# Nanobody replacements against the defective in cullin neddylation protein

The target was the defective in cullin neddylation protein from Neoptera.

Target sequence: MMARKRRSTTEINTAENASVPKRRYTSAQRTHLEEMMVFNHKKCLSWYHKYTNDVGELGPEGMEKFCMDIGVDPEDLVMLVLAWKMSAKSMGYFSSAEWLKGLTELQCDSVKKLQSKLESLRLYFNDPLAFKSIYRYAYDFARDKDQRSMDIETAKLMLNLLLGKQWKLYTLFAKFIDQSKYRVINKDQWCNILEFSRSIATDLANYDIDGAWPVMLDEFVDWIKNSNS

Starting nanobody, numbered sequentially along the chain: AVQLQASGGGFVQPGGSLRLSCAASGFTSPIFRMNWFRQAPGKEREFVSEIKVSDGRTYYADSVKGRFTISRDNSKNTVYLQMNSLRAEDTATYYCAKTVRVPLTGSERQYWGQGTQVTVSS

All structures and outcomes here were computed rather than measured, so real binding may differ.

## Round 1: P30N and T105M

Replacements P30N in the binder's CDR1 loop and T105M in its CDR3 loop were predicted to impair binding, so the starting design remained the baseline. P30 had rested against target E153 and L157, while T105 had touched target M63, E64 and P74 and hydrogen-bonded to E64. The variant could not be placed reliably. Methionine lacks threonine's hydroxyl and needs more room, but either replacement could have been responsible.

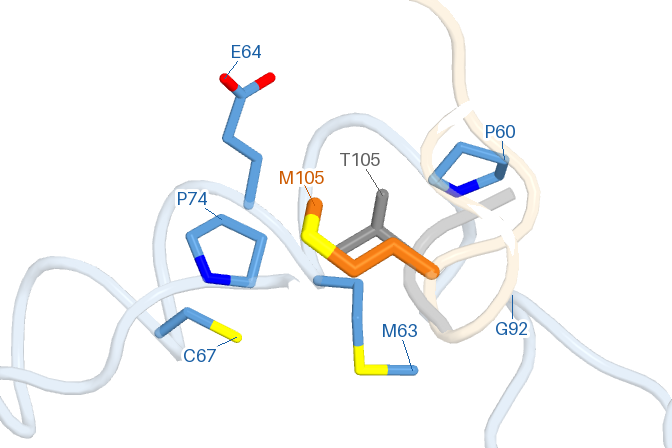
T105M, with the old side chain in gray, the new in orange, and target residues including M63, E64 and P74 in blue. These views use one predicted model apiece and draw its polar contacts as dashes; the text follows the consensus of the predictions, so the two can differ.

## Round 2: P30Y and I31R

The CDR1 pair P30Y and I31R underperformed in silico and was dropped. A large aromatic ring replaced the compact proline beside target E153 and L157, and arginine replaced an isoleucine with no consistent target contact. The resulting binding geometry was uncertain, leaving added bulk and added charge both possible causes.

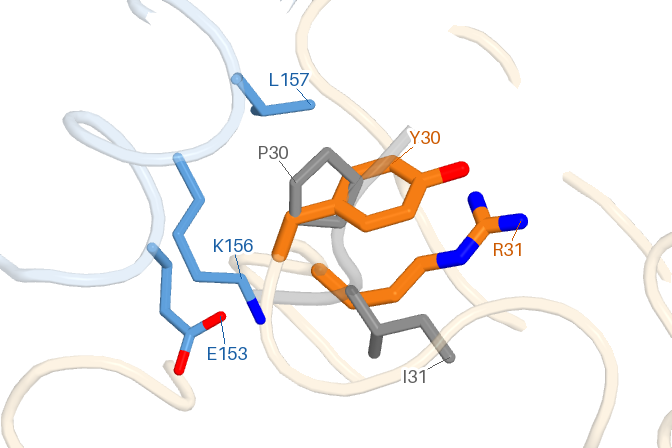
P30Y and I31R, shown with target E153, K156 and L157.

## Round 3: T105S and R109P

Combining T105S and R109P in CDR3 gave a predicted loss, and the baseline stood. Both original residues had engaged target E64, T105 through a hydrogen bond and R109 through a salt bridge. No dependable arrangement emerged for the variant. Serine has less packing surface than threonine, while proline removes the charge and constrains the backbone, so either may have loosened the loop's hold.

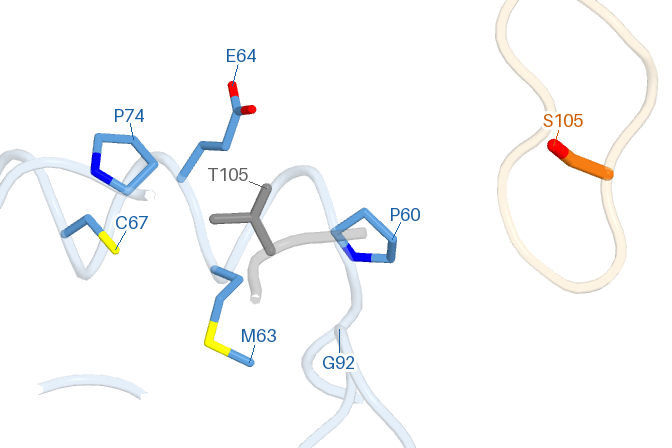
T105S overlaid on the earlier design's pose, with target M63, E64 and P74.

## Round 4: L104N

L104N in CDR3 left predicted binding about the same and was not kept. Leucine had packed against target E75, M79 and L80. Asparagine retained the M79 contact and a backbone hydrogen bond to target G92, and added hydrogen bonds to the backbone of target P74 and D76. Binder R101 also gained a hydrogen bond to target T154, and binder V102 settled against target P74. These additions may have offset the lost packing.

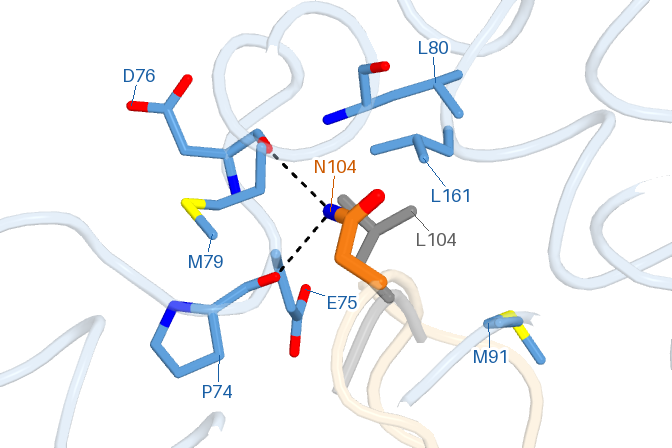
L104N among target P74, E75, D76, M79 and L80.

## Round 5: R33Y, V102I and S107V

Together, R33Y in CDR1 and V102I and S107V in CDR3 were predicted to improve binding, and all three entered the baseline. Y33 only grazed target D144, where R33 had had no consistent partner. I102 packed against target P74 and E75, which valine had merely brushed. V107 gave up serine's hydrogen bond to target E64 but lay against M63, E64 and P74.

The binder also shifted, forming salt bridges from its K52 to target D144 and from its R57 to target D144 and D146. Binder P103 lost its packing against target E75, binder L104 its packing against target M79, and binder T105 its hydrogen bond to target E64. Fuller nonpolar contact and the new charge pairs plausibly outweighed these losses, though no single replacement could be credited.

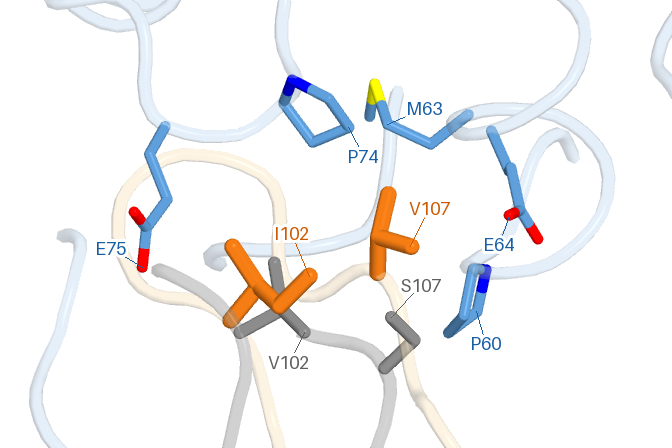
S107V and V102I, shown with target M63, E64, P74 and E75.

## Round 6: R101P, I102V and E108S

The CDR3 replacements R101P, I102V and E108S were predicted to weaken binding and were discarded. R101 had lacked a consistent contact, E108 had skimmed target P60, and I102 had packed against target P74 and E75. The variant's placement was unresolved. Shortening residue 102 may have cost packing, or proline may have distorted the loop.

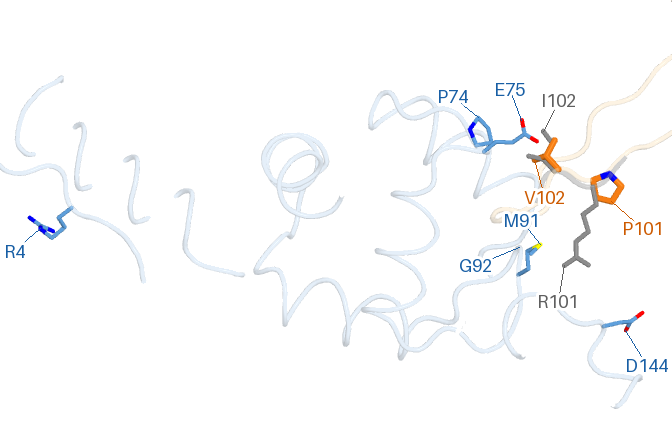
I102V and R101P, shown with target P74, E75, M91 and D144.

## Round 7: I102H and V107L

I102H with V107L produced a large predicted loss, leaving the baseline unchanged. Binder I102 had contacted target P74 and E75, and binder V107 had contacted target M63, E64 and P74. No trustworthy complex was obtained for the variant. A polar ring and a longer side chain might each fit poorly around target P74, but this round did not separate them.

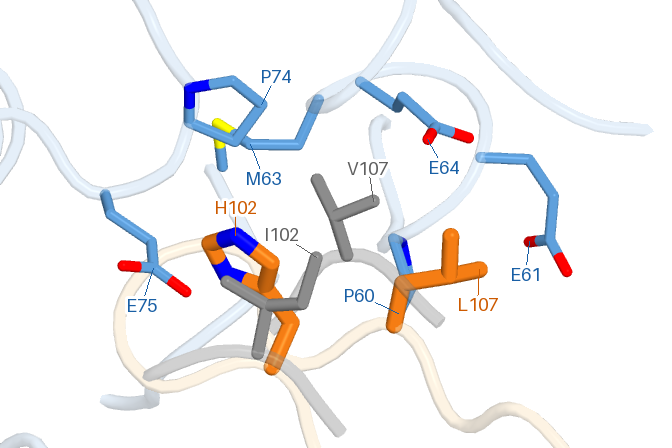
I102H and V107L, shown with target M63, E64, P74 and E75.

## Round 8: K52R

K52R in CDR2 was roughly neutral in silico, so lysine stayed. K52 had formed salt bridges with target D144 and D151, whereas arginine paired only with D144. Binder R57 also lost its bridge to target D144 and its contact with Q147. Keeping a positive charge beside this acidic patch may have mattered more than the exact pairings.

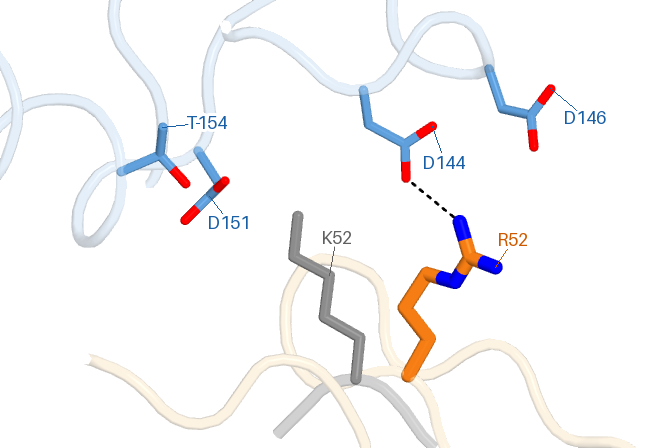
K52R beside target D144, D146, D151 and T154.

## Round 9: Y59E

Y59E in CDR2 made little difference to predicted binding and was not carried forward. Neither tyrosine nor glutamate touched the target consistently, which probably explains the tolerance, although the binder shifted and its R57 lost contact with target Q147.

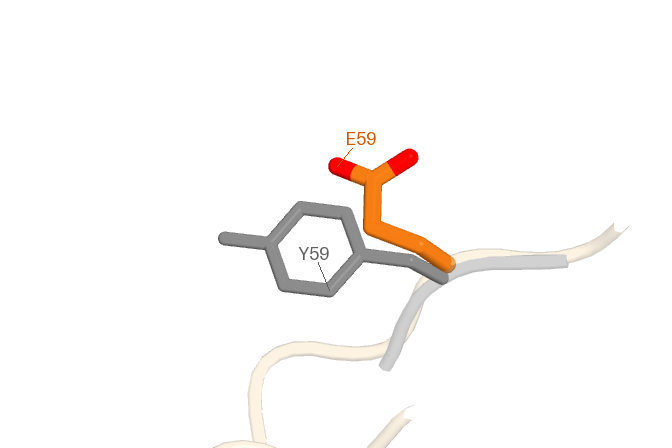
Y59E, with the old binder overlaid on the new pose and no target residue near enough to draw.

## Round 10: P30G and L104Y

The variant with P30G and L104Y outperformed the baseline in silico and replaced it. P30 had packed against target E153 and L157, whereas glycine only brushed L157. Y104 kept leucine's contacts with target E75, L77, L80, M158 and L161 and added D76 and M79. Binder S54 gained a hydrogen bond to target D151, although binder D55 came close to that same negative charge. Broader coverage of the largely hydrophobic pocket or a more flexible CDR1 could each have helped.

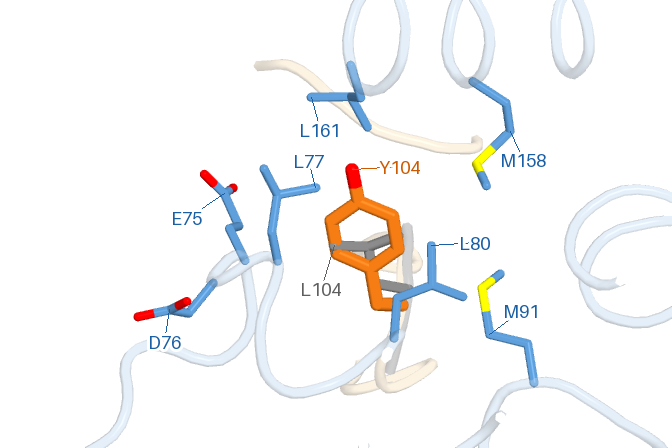
L104Y among target E75, D76, L77, L80, M158 and L161.

## Round 11: D55K, P103R and G106L

D55K in CDR2, with P103R and G106L in CDR3, was predicted to impair binding severely, and none was kept. D55 had sat near the like charges of target D144 and D151. P103 had packed against target L157, M158 and L161, and G106 had lightly touched target P60, M91 and G92.

The variant had no reliable placement. Lysine would seem to suit the acidic patch, but any benefit may have been overwhelmed by putting arginine on a hydrophobic surface or leucine in glycine's small space.

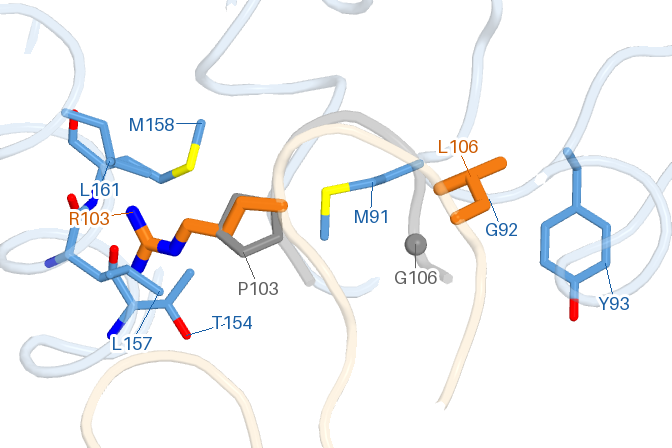
P103R and G106L overlaid on the earlier design's pose, with target M91, G92, L157, M158 and L161.

## Round 12: I102F

I102F alone underperformed in silico, and isoleucine was retained. Isoleucine had contacted both target P74 and E75, but phenylalanine kept only E75. The flat ring probably matched the surface at P74 less well than a branched aliphatic chain did.

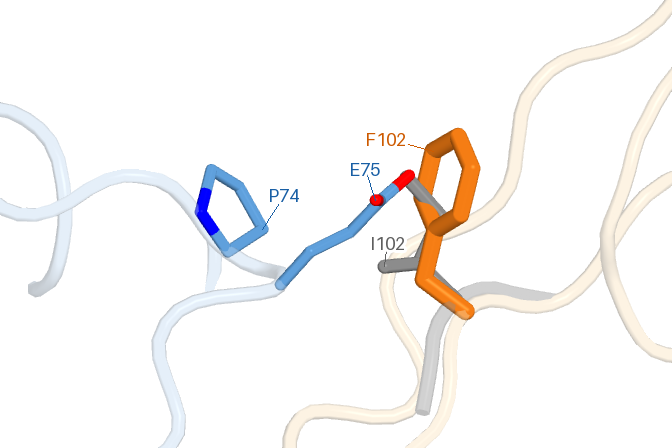
I102F beside target P74 and E75.

## Round 13: V107M

A large predicted loss followed V107M, so valine stayed. Methionine preserved the contacts with target E64 and P74 but lost M63. Elsewhere, binder I31 gained packing against target L157 and binder E50 a salt bridge to target R4, while binder R57 stopped packing against target D144. The site appeared to prefer a short, branched side chain, though these contacts did not fully explain the size of the loss.

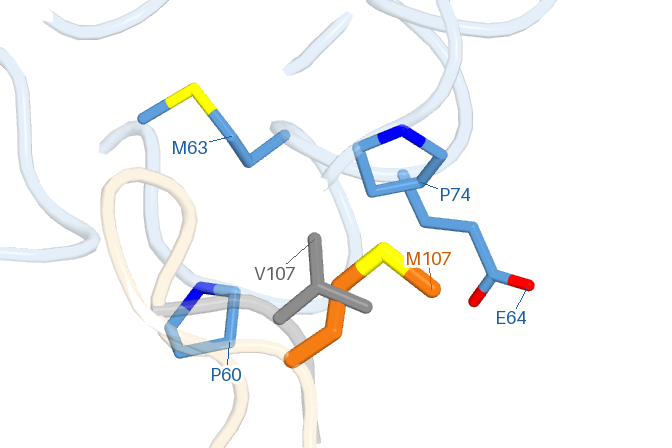
V107M beside target P60, M63, E64 and P74.

## Round 14: K52R and V107L

Pairing K52R with V107L was predicted to weaken binding greatly, and the baseline held. K52 had bridged target D144 and D151, and V107 had rested against target M63, E64 and P74. The new contacts could not be established. Because K52R alone had been neutral on an earlier baseline, leucine was the likelier cause, consistent with the losses whenever residue 107 grew beyond valine.

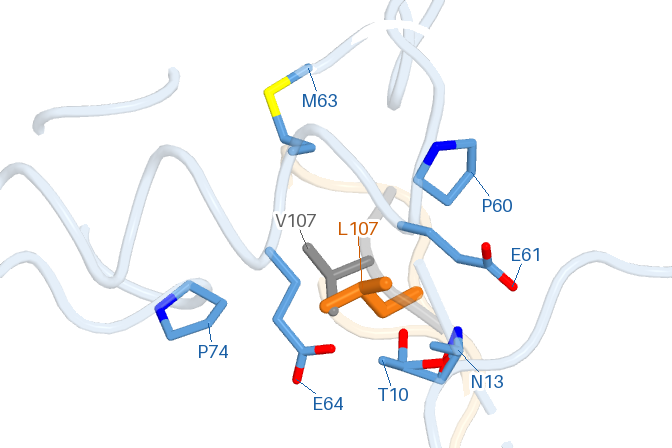
V107L, shown with target P60, E61, M63, E64 and P74.

## Round 15: Y104I

Y104I was predicted to strengthen binding and joined the baseline. Isoleucine gave up tyrosine's contact with target D76 but kept E75, L77, M79, L80, M158 and L161. Binder E108 also gained packing against target P60. A compact aliphatic chain probably suited this leucine- and methionine-lined pocket better than a large ring with a polar tip.

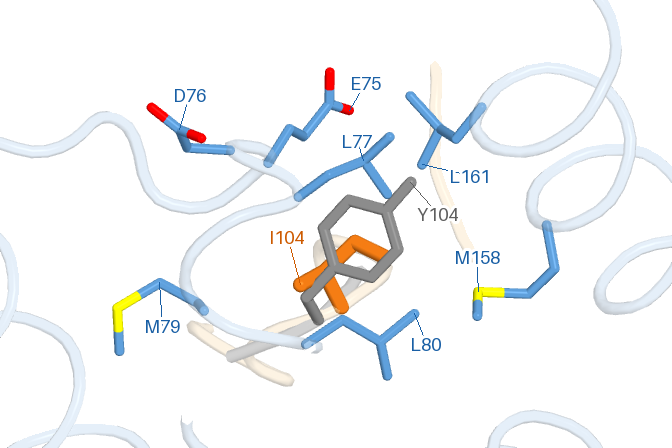
Y104I among target E75, D76, L77, M79, L80, M158 and L161.

## Round 16: I104K and T105F

I104K with T105F underperformed by a wide margin in silico and was rejected. I104 had occupied the hydrophobic pocket. T105 had packed against target M63, P74 and M79 and hydrogen-bonded to the backbone of target P74 and G92. The variant's position was uncertain, but burying a charge and exchanging a small hydroxyl-bearing residue for a bulky ring were both plausible penalties.

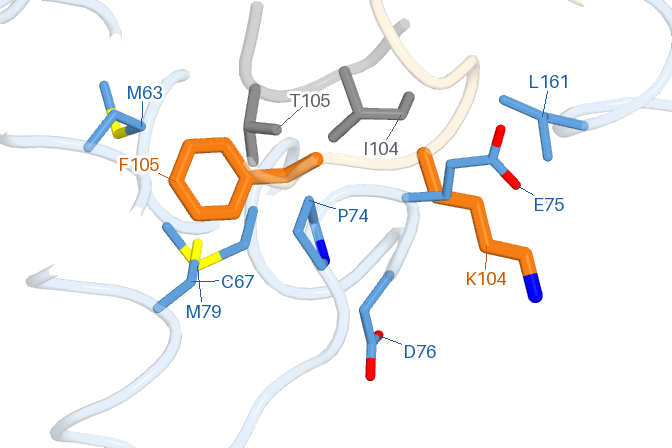
T105F and I104K overlaid on the earlier design's pose, with target M63, P74, E75, M79 and L161.

## The final design and the target's preferences

The best design came from round 15 and far outperformed the start in silico, with a confidently modelled interface. It carried P30G, R33Y, V102I, L104I and S107V.

Final sequence: AVQLQASGGGFVQPGGSLRLSCAASGFTSGIFYMNWFRQAPGKEREFVSEIKVSDGRTYYADSVKGRFTISRDNSKNTVYLQMNSLRAEDTATYYCAKTVRIPITGVERQYWGQGTQVTVSS

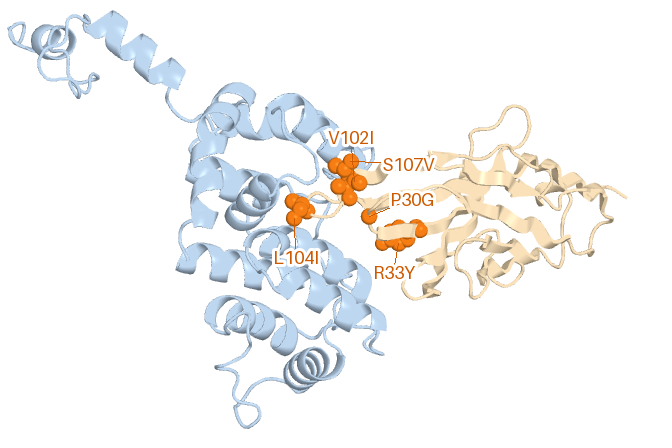
The whole final complex, with the target in pale blue, the binder in pale orange and side chains that differ from the start as orange spheres.

The predictions favored a CDR3 built from compact, mostly nonpolar side chains. Binder I102 and V107 packed around target P74, and binder P103 lay against target E75, L157 and L161. At binder position 104, isoleucine was preferred to tyrosine in the pocket lined by target L77, M79, L80, M158 and L161, although asparagine had earlier matched leucine. Binder T105 combined packing with hydrogen bonds to the target backbone, and every combination that replaced it lost ground.

Beside this core, the modelled interface favored positive and polar groups facing the target's acidic loop. Binder K52, R57 and R101 formed salt bridges within the patch of target D144, D146 and D151, and binder S54 added a hydrogen bond. Arginine at binder position 52 and glutamate at 59 were tolerated without benefit.

The predictions argued against phenylalanine at binder position 102 and chains longer than valine at 107. Less certainly, because the replacements came in combinations, they also disfavored positive charge at 103 or 104, bulk at 105 or 106, and new prolines in CDR3.